An arginine, followed in the same loop by a methionine and a proline, marks one edge of the site on this target, a TIGR00266 family protein from Bacillales. Beside it lie a largely hydrophobic helix and a loop rich in glycine and phenylalanine.

Target sequence: MEFQIHGSTMQSLQLQLEKGESIYSEAGSLLSMSPTIELETNFTGGIGGVFKRVITGNSAVLNHFKAVHGNGHVSFSTRMPGHIVPLQMDHYPSVHVQRHSFLCAEESVSLNVVGNLGLTGFFGGNGLIYNKLDGNGLAFISVDGEVNEIYLKSGETILVHPGHLAAYDSRVSFEVQRLKGFKNMFLGGDGIFLVKLTGPGTIWLHTLSLHGLVEVLKPSLTSGSK

Starting binder, an 82-residue helical minibinder: HGASEEEQDEIVLELLEALIEKFERKLARSGGKDSKRIRFLIFVLSRIAADADLRREFRQVLREEFGLDDSTLARLLRRARR

Folding the sequences together gives this model.
Amino acid sequence: MEFQIHGSTMQSLQLQLEKGESIYSEAGSLLSMSPTIELETNFTGGIGGVFKRVITGNSAVLNHFKAVHGNGHVSFSTRMPGHIVPLQMDHYPSVHVQRHSFLCAEESVSLNVVGNLGLTGFFGGNGLIYNKLDGNGLAFISVDGEVNEIYLKSGETILVHPGHLAAYDSRVSFEVQRLKGFKNMFLGGDGIFLVKLTGPGTIWLHTLSLHGLVEVLKPSLTSGSK
Amino acid sequence: HGASEEEQDEIVLELLEALIEKFERKLARSGGKDSKRIRFLIFVLSRIAADADLRREFRQVLREEFGLDDSTLARLLRRARR
């Protein structure tokens, strides 16, 4: 399966499917498709994967595309201004991906919910929820804004604001860490909560975060001033 | 006690719509000044408003990182709508 990524900050993905090839995607990401492609509503990775996402109150049914009538293309767009990152899944045991960042994948790649990874009291009772991609083949994620891809060597650590962590290789250890002694009025308590990531493995940070957006909006949220 | 999940989603959606309208008015009055920045904000807010997962995350950031609980958001919504 061949692909092309178009654009700079509002990227789109075009996939070339040979007859009989399939791809599945998040609902609502479809930009265009050839008339040789059929759309079916089926589950990938078994019923448990899609069922778990429904239980968390998130995405509905996944869309499946198959080149039934001949070769064709299917294109997808990012949901937020951002970049599309191709993942060759055989390079990783699995990849944990931020809840809204999954774009599409080959049928050989399974998508499942990982569940709550911590900070439940700080993210509306849901905590940090990631999807898990595993298997072999191509998967694609959308990363809000610009992407910083960082490879961590074995034992190498980095502290990341949780709002900037788009994805990480499951070999990377994930811990919540509070930096005490720093008052952070945005978290409503003492200190800042960060995520400590320890290699080996790759992480993907995104530069457009919702907390950064709220900082820009704050004068409009707290004031009726001109 | 707190509003239901559906009520909270409705409050956030209405707040996003009010913010979009506010920036649309600001764009109309700007005479071209800062128009790219304002158009970008309108675009991003519109994408968040259209996506239930993004609305949920936006609400969580407002509440958890900025201390804007449901009652505060409801007050802000009333002010934004006039």
């Amino acid at each position: 399966m061949e692909f092309q990524i178009h654009g700079s900050t509002m990227q789109s993905l075009q996939l070339q499917l040979e007859k009989g090839e399939s791809i599945y995607s998040e609902a609502g990401s479809l930009l265009s498709m050839s008339p040789t492609i059929e759309l079916e509503t089926n589950f990938t990775g078994g019923i448990g994967g899609v069922f778990k996402r429904v239980i968390t109150g998130n995405s509905a049914v996944l869309n499946h595309f198959k080149a039934v009538h001949g070769n064709g293309h299917v294109s997808f767009s990012t949901r937020m201004p951002g970049h599309i990152v191709p993942l060759q899944m055989d390079h990783y045991p699995s990849v944990h991906v931020q809840r809204h960042s999954f774009l599409c994948a080959e049928e050989s790649v399974s998508l499942n919910v990982v569940g709550n990874l911590g900070l439940t009291g700080f993210f509306g009772g849901n905590g940090l929820i990631y999807n898990k991609l595993d298997g072999n083949g191509l998967a694609f994620i959308s990363v809000d804004g610009e992407v910083n891809e960082i490879y961590l060597k074995s034992g190498e650590t980095i502290l990341v604001h949780p709002g900037h962590l788009a994805a990480y290789d499951s070999r990377v250890s994930f811990e919540v860490q509070r930096l005490k002694g720093f008052k952070n009025m945005f978290l409503g308590g003492d200190g800042i909560f960060l995520v400590k990531l320890t290699g080996p493995g790759t992480i993907w940070l995104h530069t457009l975060s919702l907390h950064g957006l709220v900082e820009v909006l704050k004068p409009s949220l707290t004031s009726g001033s001109k | 006690h707190g509003a239901s999940e559906e009520e909270q989603d409705e409050i956030v959606l209405e707040l996003l719509e009010a913010l979009i309208e506010k920036f649309e008015r600001k764009l109309a009055r700007s005479g071209g000044k800062d128009s790219k920045r304002i158009r970008f904000l309108i675009f991003v807010l519109s994408r968040i408003a259209a996506d239930a997962d993004l609305r949920r995350e936006f609400r969580q950031v407002l509440r958890e990182e900025f201390g804007l609980d449901d009652s505060t958001l409801a007050r802000l919504l009333r002010r934004a709508r006039r």

All structures and outcomes here come from computational prediction, and real binding may differ. Each design alters the template, meaning the best binder so far. Changed residues belong to the binder, and the residues they touch belong to the target.

The first design makes D53Y and L54T in the binder's third helix, where D53 forms a salt bridge with target R79 and L54 rests on M80 and H100. Under these changes, predicted binding is far worse. The model cannot place the binder with confidence, so there are no new contacts to read. Removing a charge pair and shortening its hydrophobic neighbour together may be too much for this edge.

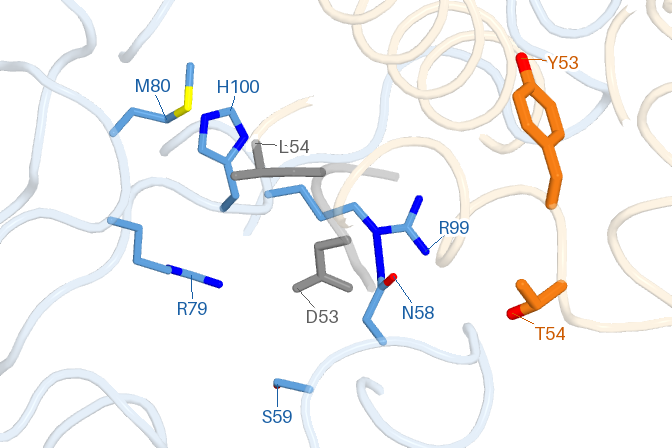
D53Y and L54T, laid onto the earlier pose near target R79, M80 and H100, with old side chains gray, new ones orange and target residues blue. Throughout, dashed lines are the polar contacts of just the one model drawn; the discussion ignores those that don't recur across predictions.

Next come R47W and L54M. R47, in the second helix, hydrogen bonds to the backbone of target T78 and R79, while L54 covers M80 and H100. The pair leaves a weaker predicted binder. W47 spreads over M10, R79, M80 and P81 without those hydrogen bonds, and M54 meets R79, M80 and L210. Binder F40 and V44 lose P81, suggesting that the bulky indole displaces its own helix.

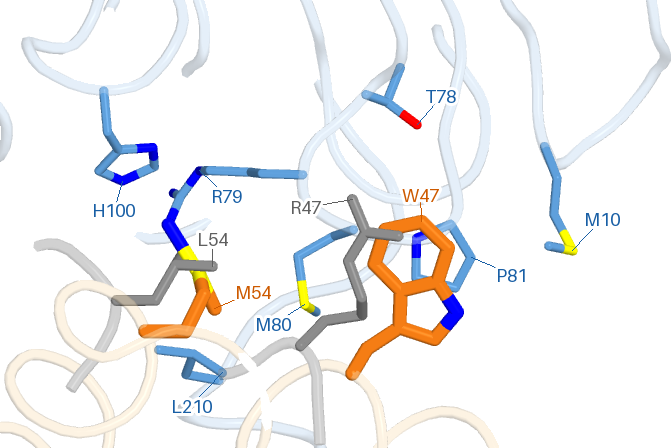
R47W and L54M beside target M10, R79, M80 and P81.

R47K alters the same hydrogen-bond donor, and F58Y alters a third-helix ring lying against target V214 and L217. The verdict on this variant is that it is expected to bind less well. K47 only grazes the loop, and Y58 keeps V214 but loses L217. A hydroxyl may sit poorly on that hydrophobic face, though the lysine could also be responsible.

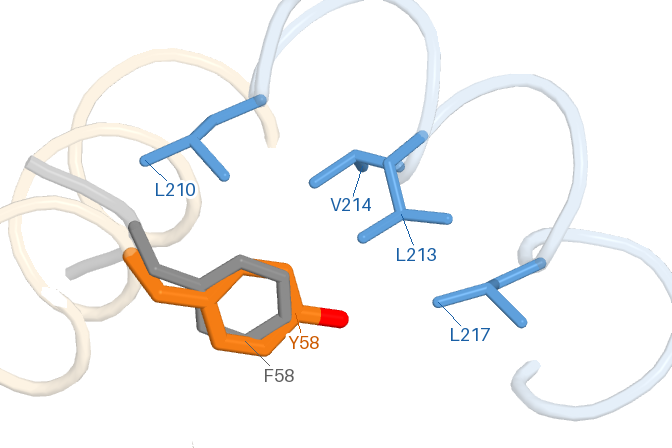
F58Y against target L210, L213, V214 and L217.

R47Q and L54Q put amides in place of the arginine at the target's R79 loop and the leucine on M80 and H100. With these changes, modelled binding is about the same. Both glutamines make only glancing contact, while binder D53 and E57 settle against H100, perhaps compensating. Neither original side chain appears indispensable.

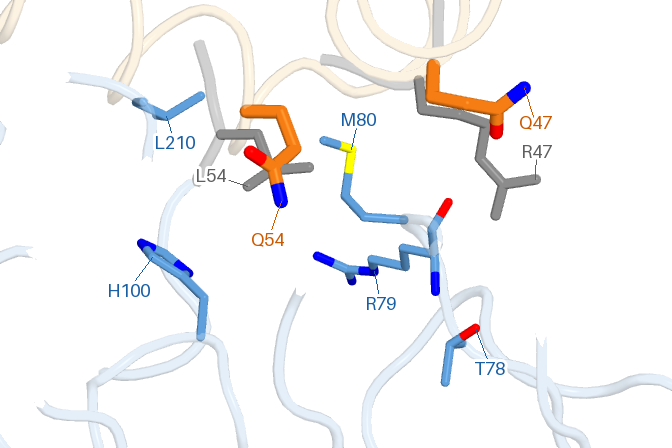
R47Q and L54Q near target T78, R79, M80 and H100.

F23Y and L41I change residues of the first and second helices that touch target L217 and V216, respectively. They leave an about equally good binder in the prediction. Y23 retains L217, and I41 just brushes V216 and L217. Keeping a ring and an aliphatic side chain probably preserves enough of the patch.

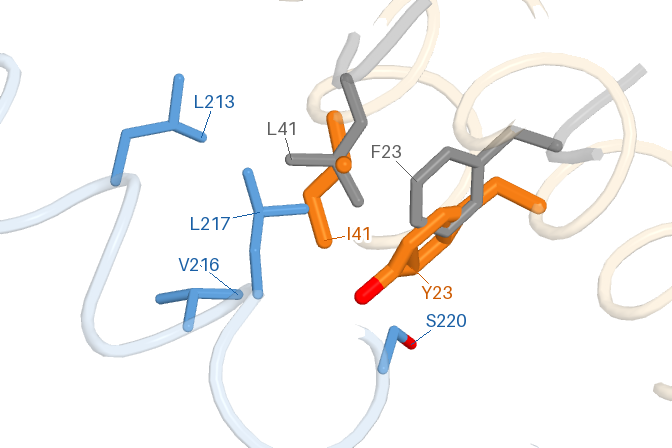
F23Y and L41I beside target V216 and L217.

V61G and L62M sit in the third helix, where V61 meets target L210, H211 and V214, and L62 also meets V214. This variant is predicted to bind about as well as the template. Both new residues make little contact, but the pose shifts and binder R63 finds F122, including a backbone hydrogen bond. The new contacts may offset the lost ones.

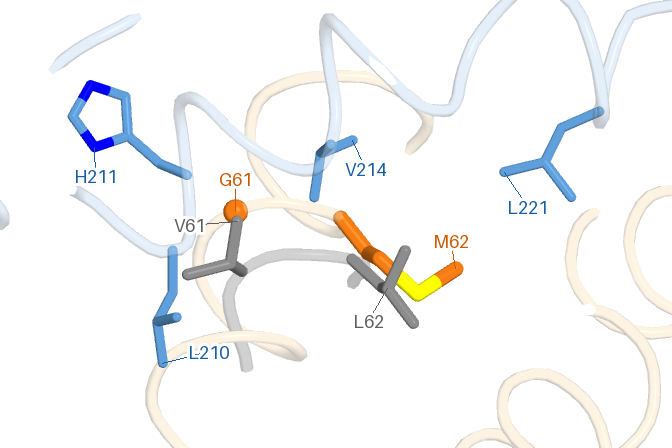
V61G and L62M facing target L210, H211 and V214.

F23M and L41Q return to the residues on target L217 and V216. Under this pair, computed binding is worse. M23 still reaches L217 and Q41 skims the helix, while binder V44, F58 and V61 each lose some contact with it. Giving up a ring while adding a polar group plausibly loosens this hydrophobic patch.

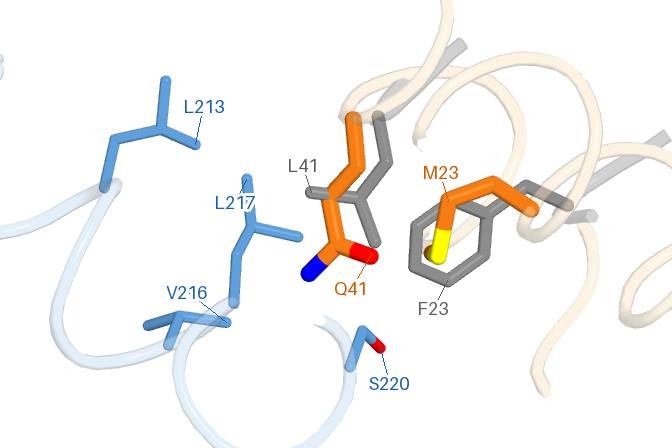
F23M and L41Q near target L213, V216 and L217.

E14A changes a first-helix residue with no lasting target contact, and L76M a fourth-helix residue that grazes target L221. The changes leave predicted affinity about where it was. A14 stays out of the interface, and M76 lies more fully against L221, a gain apparently too small to matter.

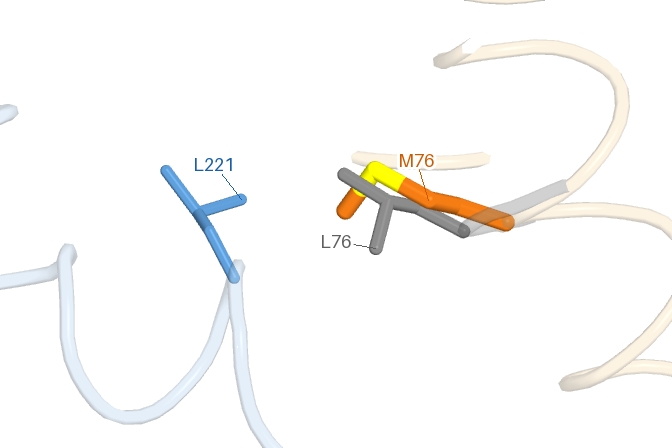
L76M next to target L221.

L15A and L76D alter two leucines around target L221, with L15 resting on it from the first helix and L76 at its fringe. Here the variant is expected to bind more weakly. A15 loses the target, and D76 hydrogen bonds to S223. An exposed polar bond probably cannot repay the loss of hydrophobic cover.

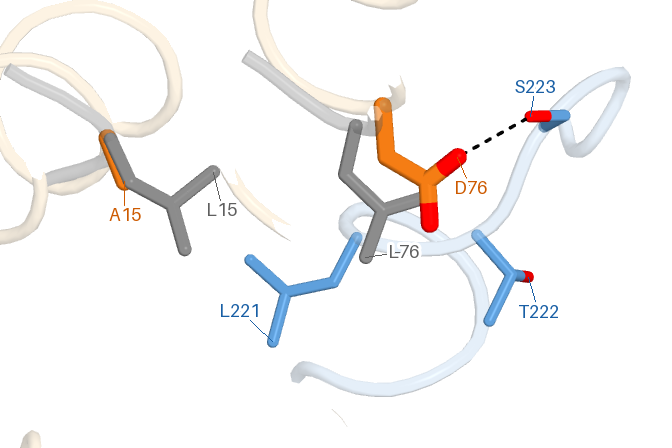
L76D and L15A near target L221, T222 and S223.

E65A replaces a third-helix glutamate that brushes target F123, H161 and H211, and D70P a loop residue away from the target. Under these changes, predicted binding is better, and the design becomes the template. A65 meets F186, P70 stays clear, and binder F66 and the binder's own R79 pick up L221. Removing a charge near aromatic residues may help, as may stiffening the loop, but the effects cannot be separated.

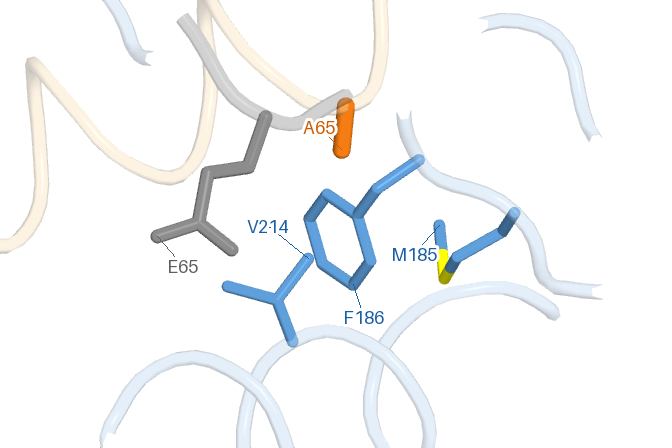
E65A near target M185, F186 and V214, with the old binder laid onto the new pose.

V61A trims a residue now touching target F186, L210, H211 and V214, and R63H replaces a third-helix arginine with no persistent contact. Together they give a stronger predicted binder, and both are carried forward. A61 retains L210 and H211, while H63 lies against F123 and G124. Binder D53 gains a salt bridge with R99, and K22 a hydrogen bond to the S220 backbone. A smaller side chain and a new ring may let the helix seat better.

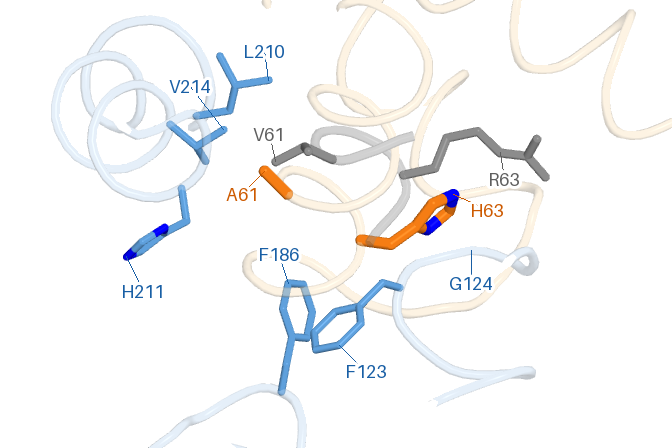
V61A and R63H among target F123, G124, L210 and H211.

F23S removes the ring on target L217, and A65F enlarges an alanine that now lightly touches F186, V214 and K218. The upshot is a variant modelled to bind less well. S23 loses contact, while F65 reaches H211, V214 and E215. The added ring seemingly fails to replace the one removed, or itself crowds the helix.

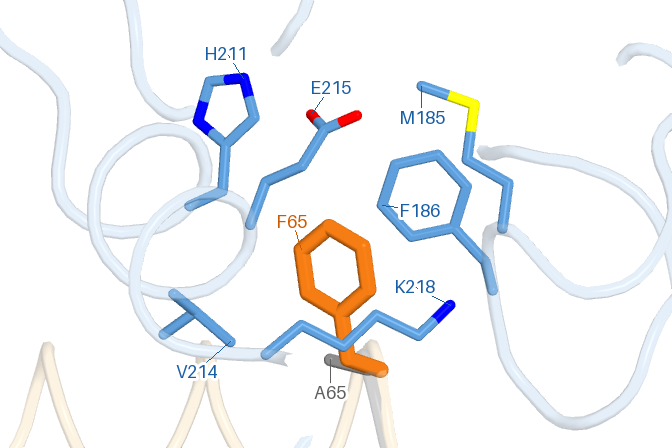
A65F beside target F186, H211, V214 and E215.

F43Q changes a second-helix ring on target M10 and P81, and H63N the histidine on F123 and G124. With both amides, expected binding is worse. Q43 keeps only M10, N63 leaves the target, and the salt bridge from binder D53 to R99 disappears. Flat rings probably suit the proline and phenylalanine surfaces better.

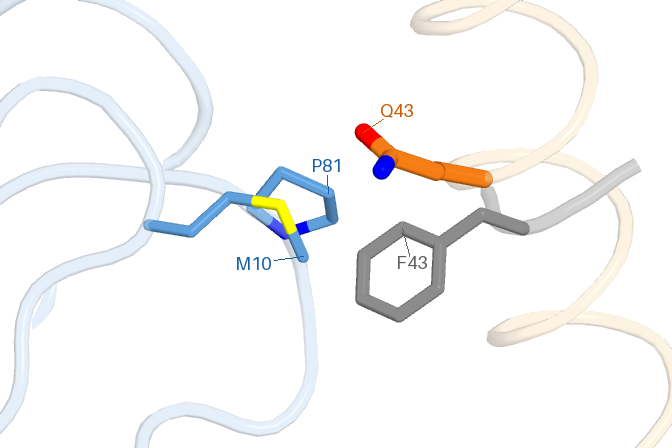
F43Q near target M10 and P81.

L54Y alone replaces the leucine on target M80 and H100. It leaves a stronger binder in the prediction and joins the template. Y54 keeps both partners and extends to D144, with which it forms a hydrogen bond. The gain belongs to this change, and tyrosine likely fits because its ring covers the methionine and histidine while its hydroxyl meets the carboxylate.

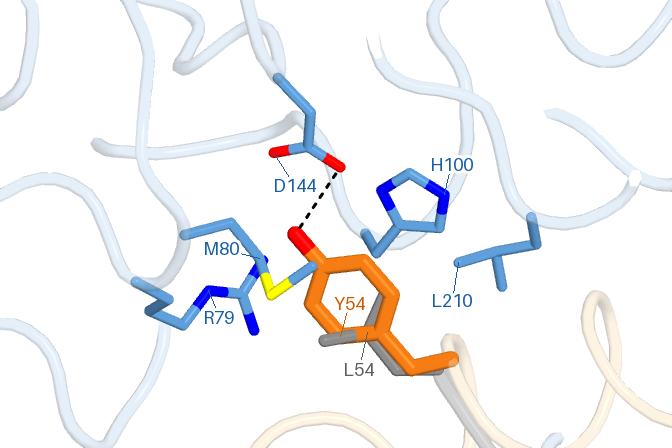
L54Y among target M80, H100 and D144.

A61K and L62F enlarge the residues against target H211 and V214, respectively. This variant is predicted to bind far worse. K61 lies along L210 and H211, F62 turns to L221, and binder E5 and Q8 lose their hydrogen bonds to N126 and G124. Extra bulk, with a charge beside hydrophobic residues, probably unseats the third helix.

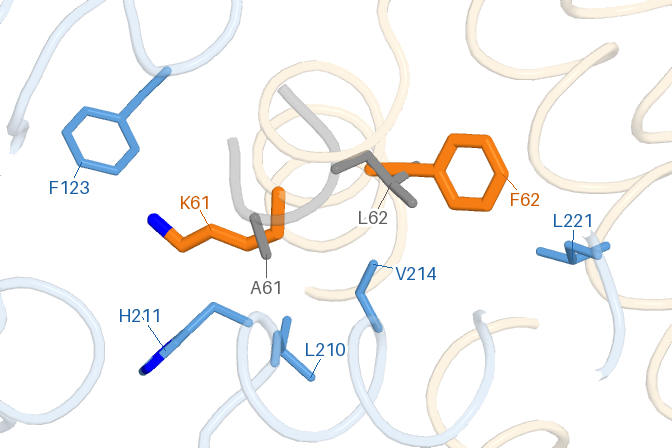
A61K and L62F near target L210, H211, V214 and L221.

K22P changes the first-helix lysine that bonds to the target S220 backbone. Q60R changes a third-helix glutamine that touches F123 and bonds to the G127 backbone. Under this pair, computed binding is far worse. P22 loses the target, whereas R60 keeps the glutamine's contacts and adds N126 and L128. A proline disrupting the helix is the likelier cause, though binder L68 also loses F122 and F123, so the arginine may contribute.

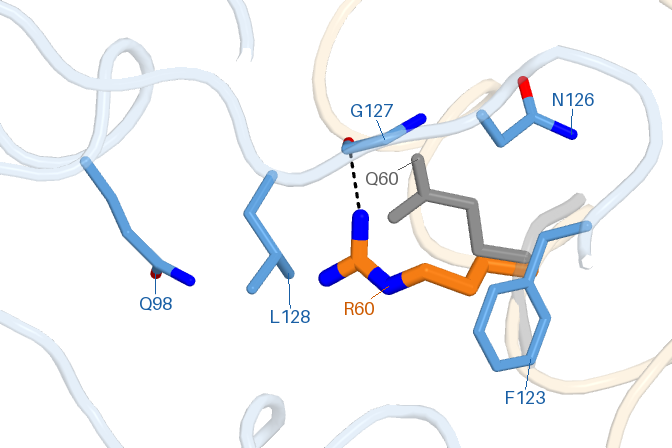
Q60R beside target F123, N126, G127 and L128.

Y54F removes the hydroxyl bonded to target D144, and R56Q replaces a third-helix arginine that skims T56, G127 and I129. The changes leave a weaker predicted binder. F54 touches R79, M80 and H100 but not D144, and Q56 remains peripheral. This supports a role for the hydroxyl without isolating it.

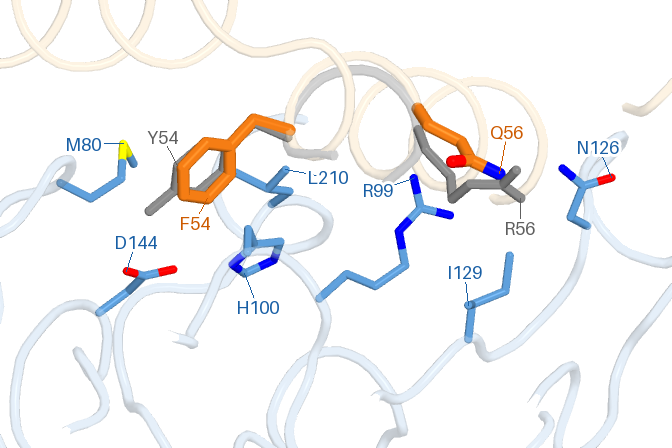
Y54F and R56Q near target M80, R99, H100 and D144.

A3R alters a residue near the binder's N terminus, away from the target, and F58M the ring on target V214 and L217. This variant is expected to bind about the same. R3 makes no lasting contact, and M58 moves to L210. A flexible hydrophobic side chain can apparently stand in for the ring.

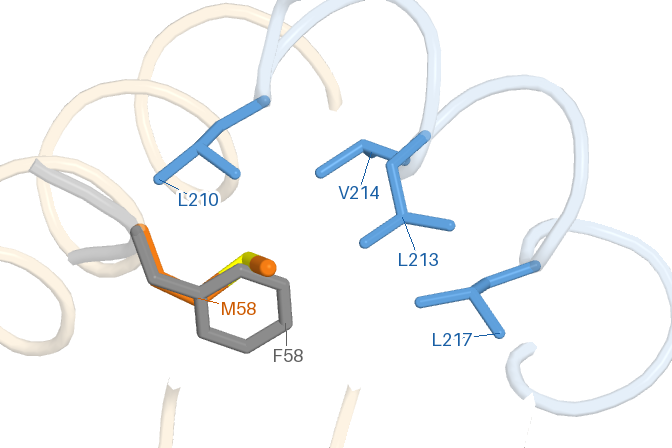
F58M facing target L210, L213, V214 and L217.

The best design overall carries L54Y, V61A, R63H, E65A and D70P. It is predicted to bind far better than the starting binder, with a confidently modelled interface.

Final sequence: HGASEEEQDEIVLELLEALIEKFERKLARSGGKDSKRIRFLIFVLSRIAADADYRREFRQALHEAFGLDPSTLARLLRRARR

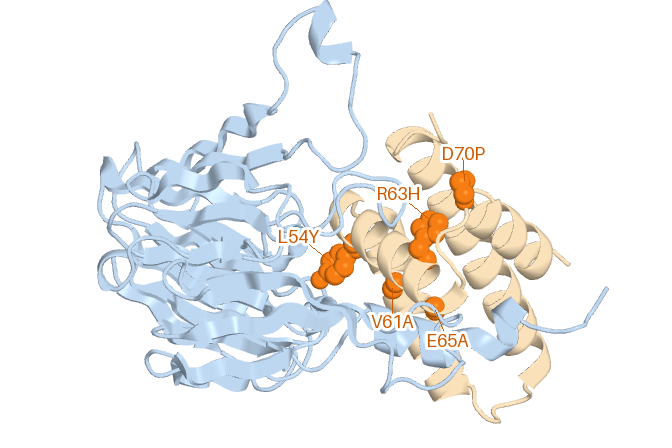
The final complex, with the target pale blue, the binder pale orange and side chains that differ from the start as orange spheres.

The predictions favor hydrophobic cover along the target helix from L210 to L221, supplied by binder L19, F23, L45, I48, F58, L62 and F66. An aromatic ring looks preferable at 23, while 58 tolerates methionine. Binder positions 61 and 65 do well as alanine, and rings appear to suit 43, against target P81, and 63, against F123.

At the polar edge, the best-supported choice is tyrosine at binder position 54, spanning target M80, H100 and D144. Binder D51 and D53 supply negative charge for target R79 and R99, while K22 and Q60 bond to the target backbone. The predictions disfavor bulk at 47, 61 and 62, polar replacements for residues covering the hydrophobic patches, loss of the acid at 53, and proline within the first helix. Each of these warnings rests on paired changes, so none is established for a single residue.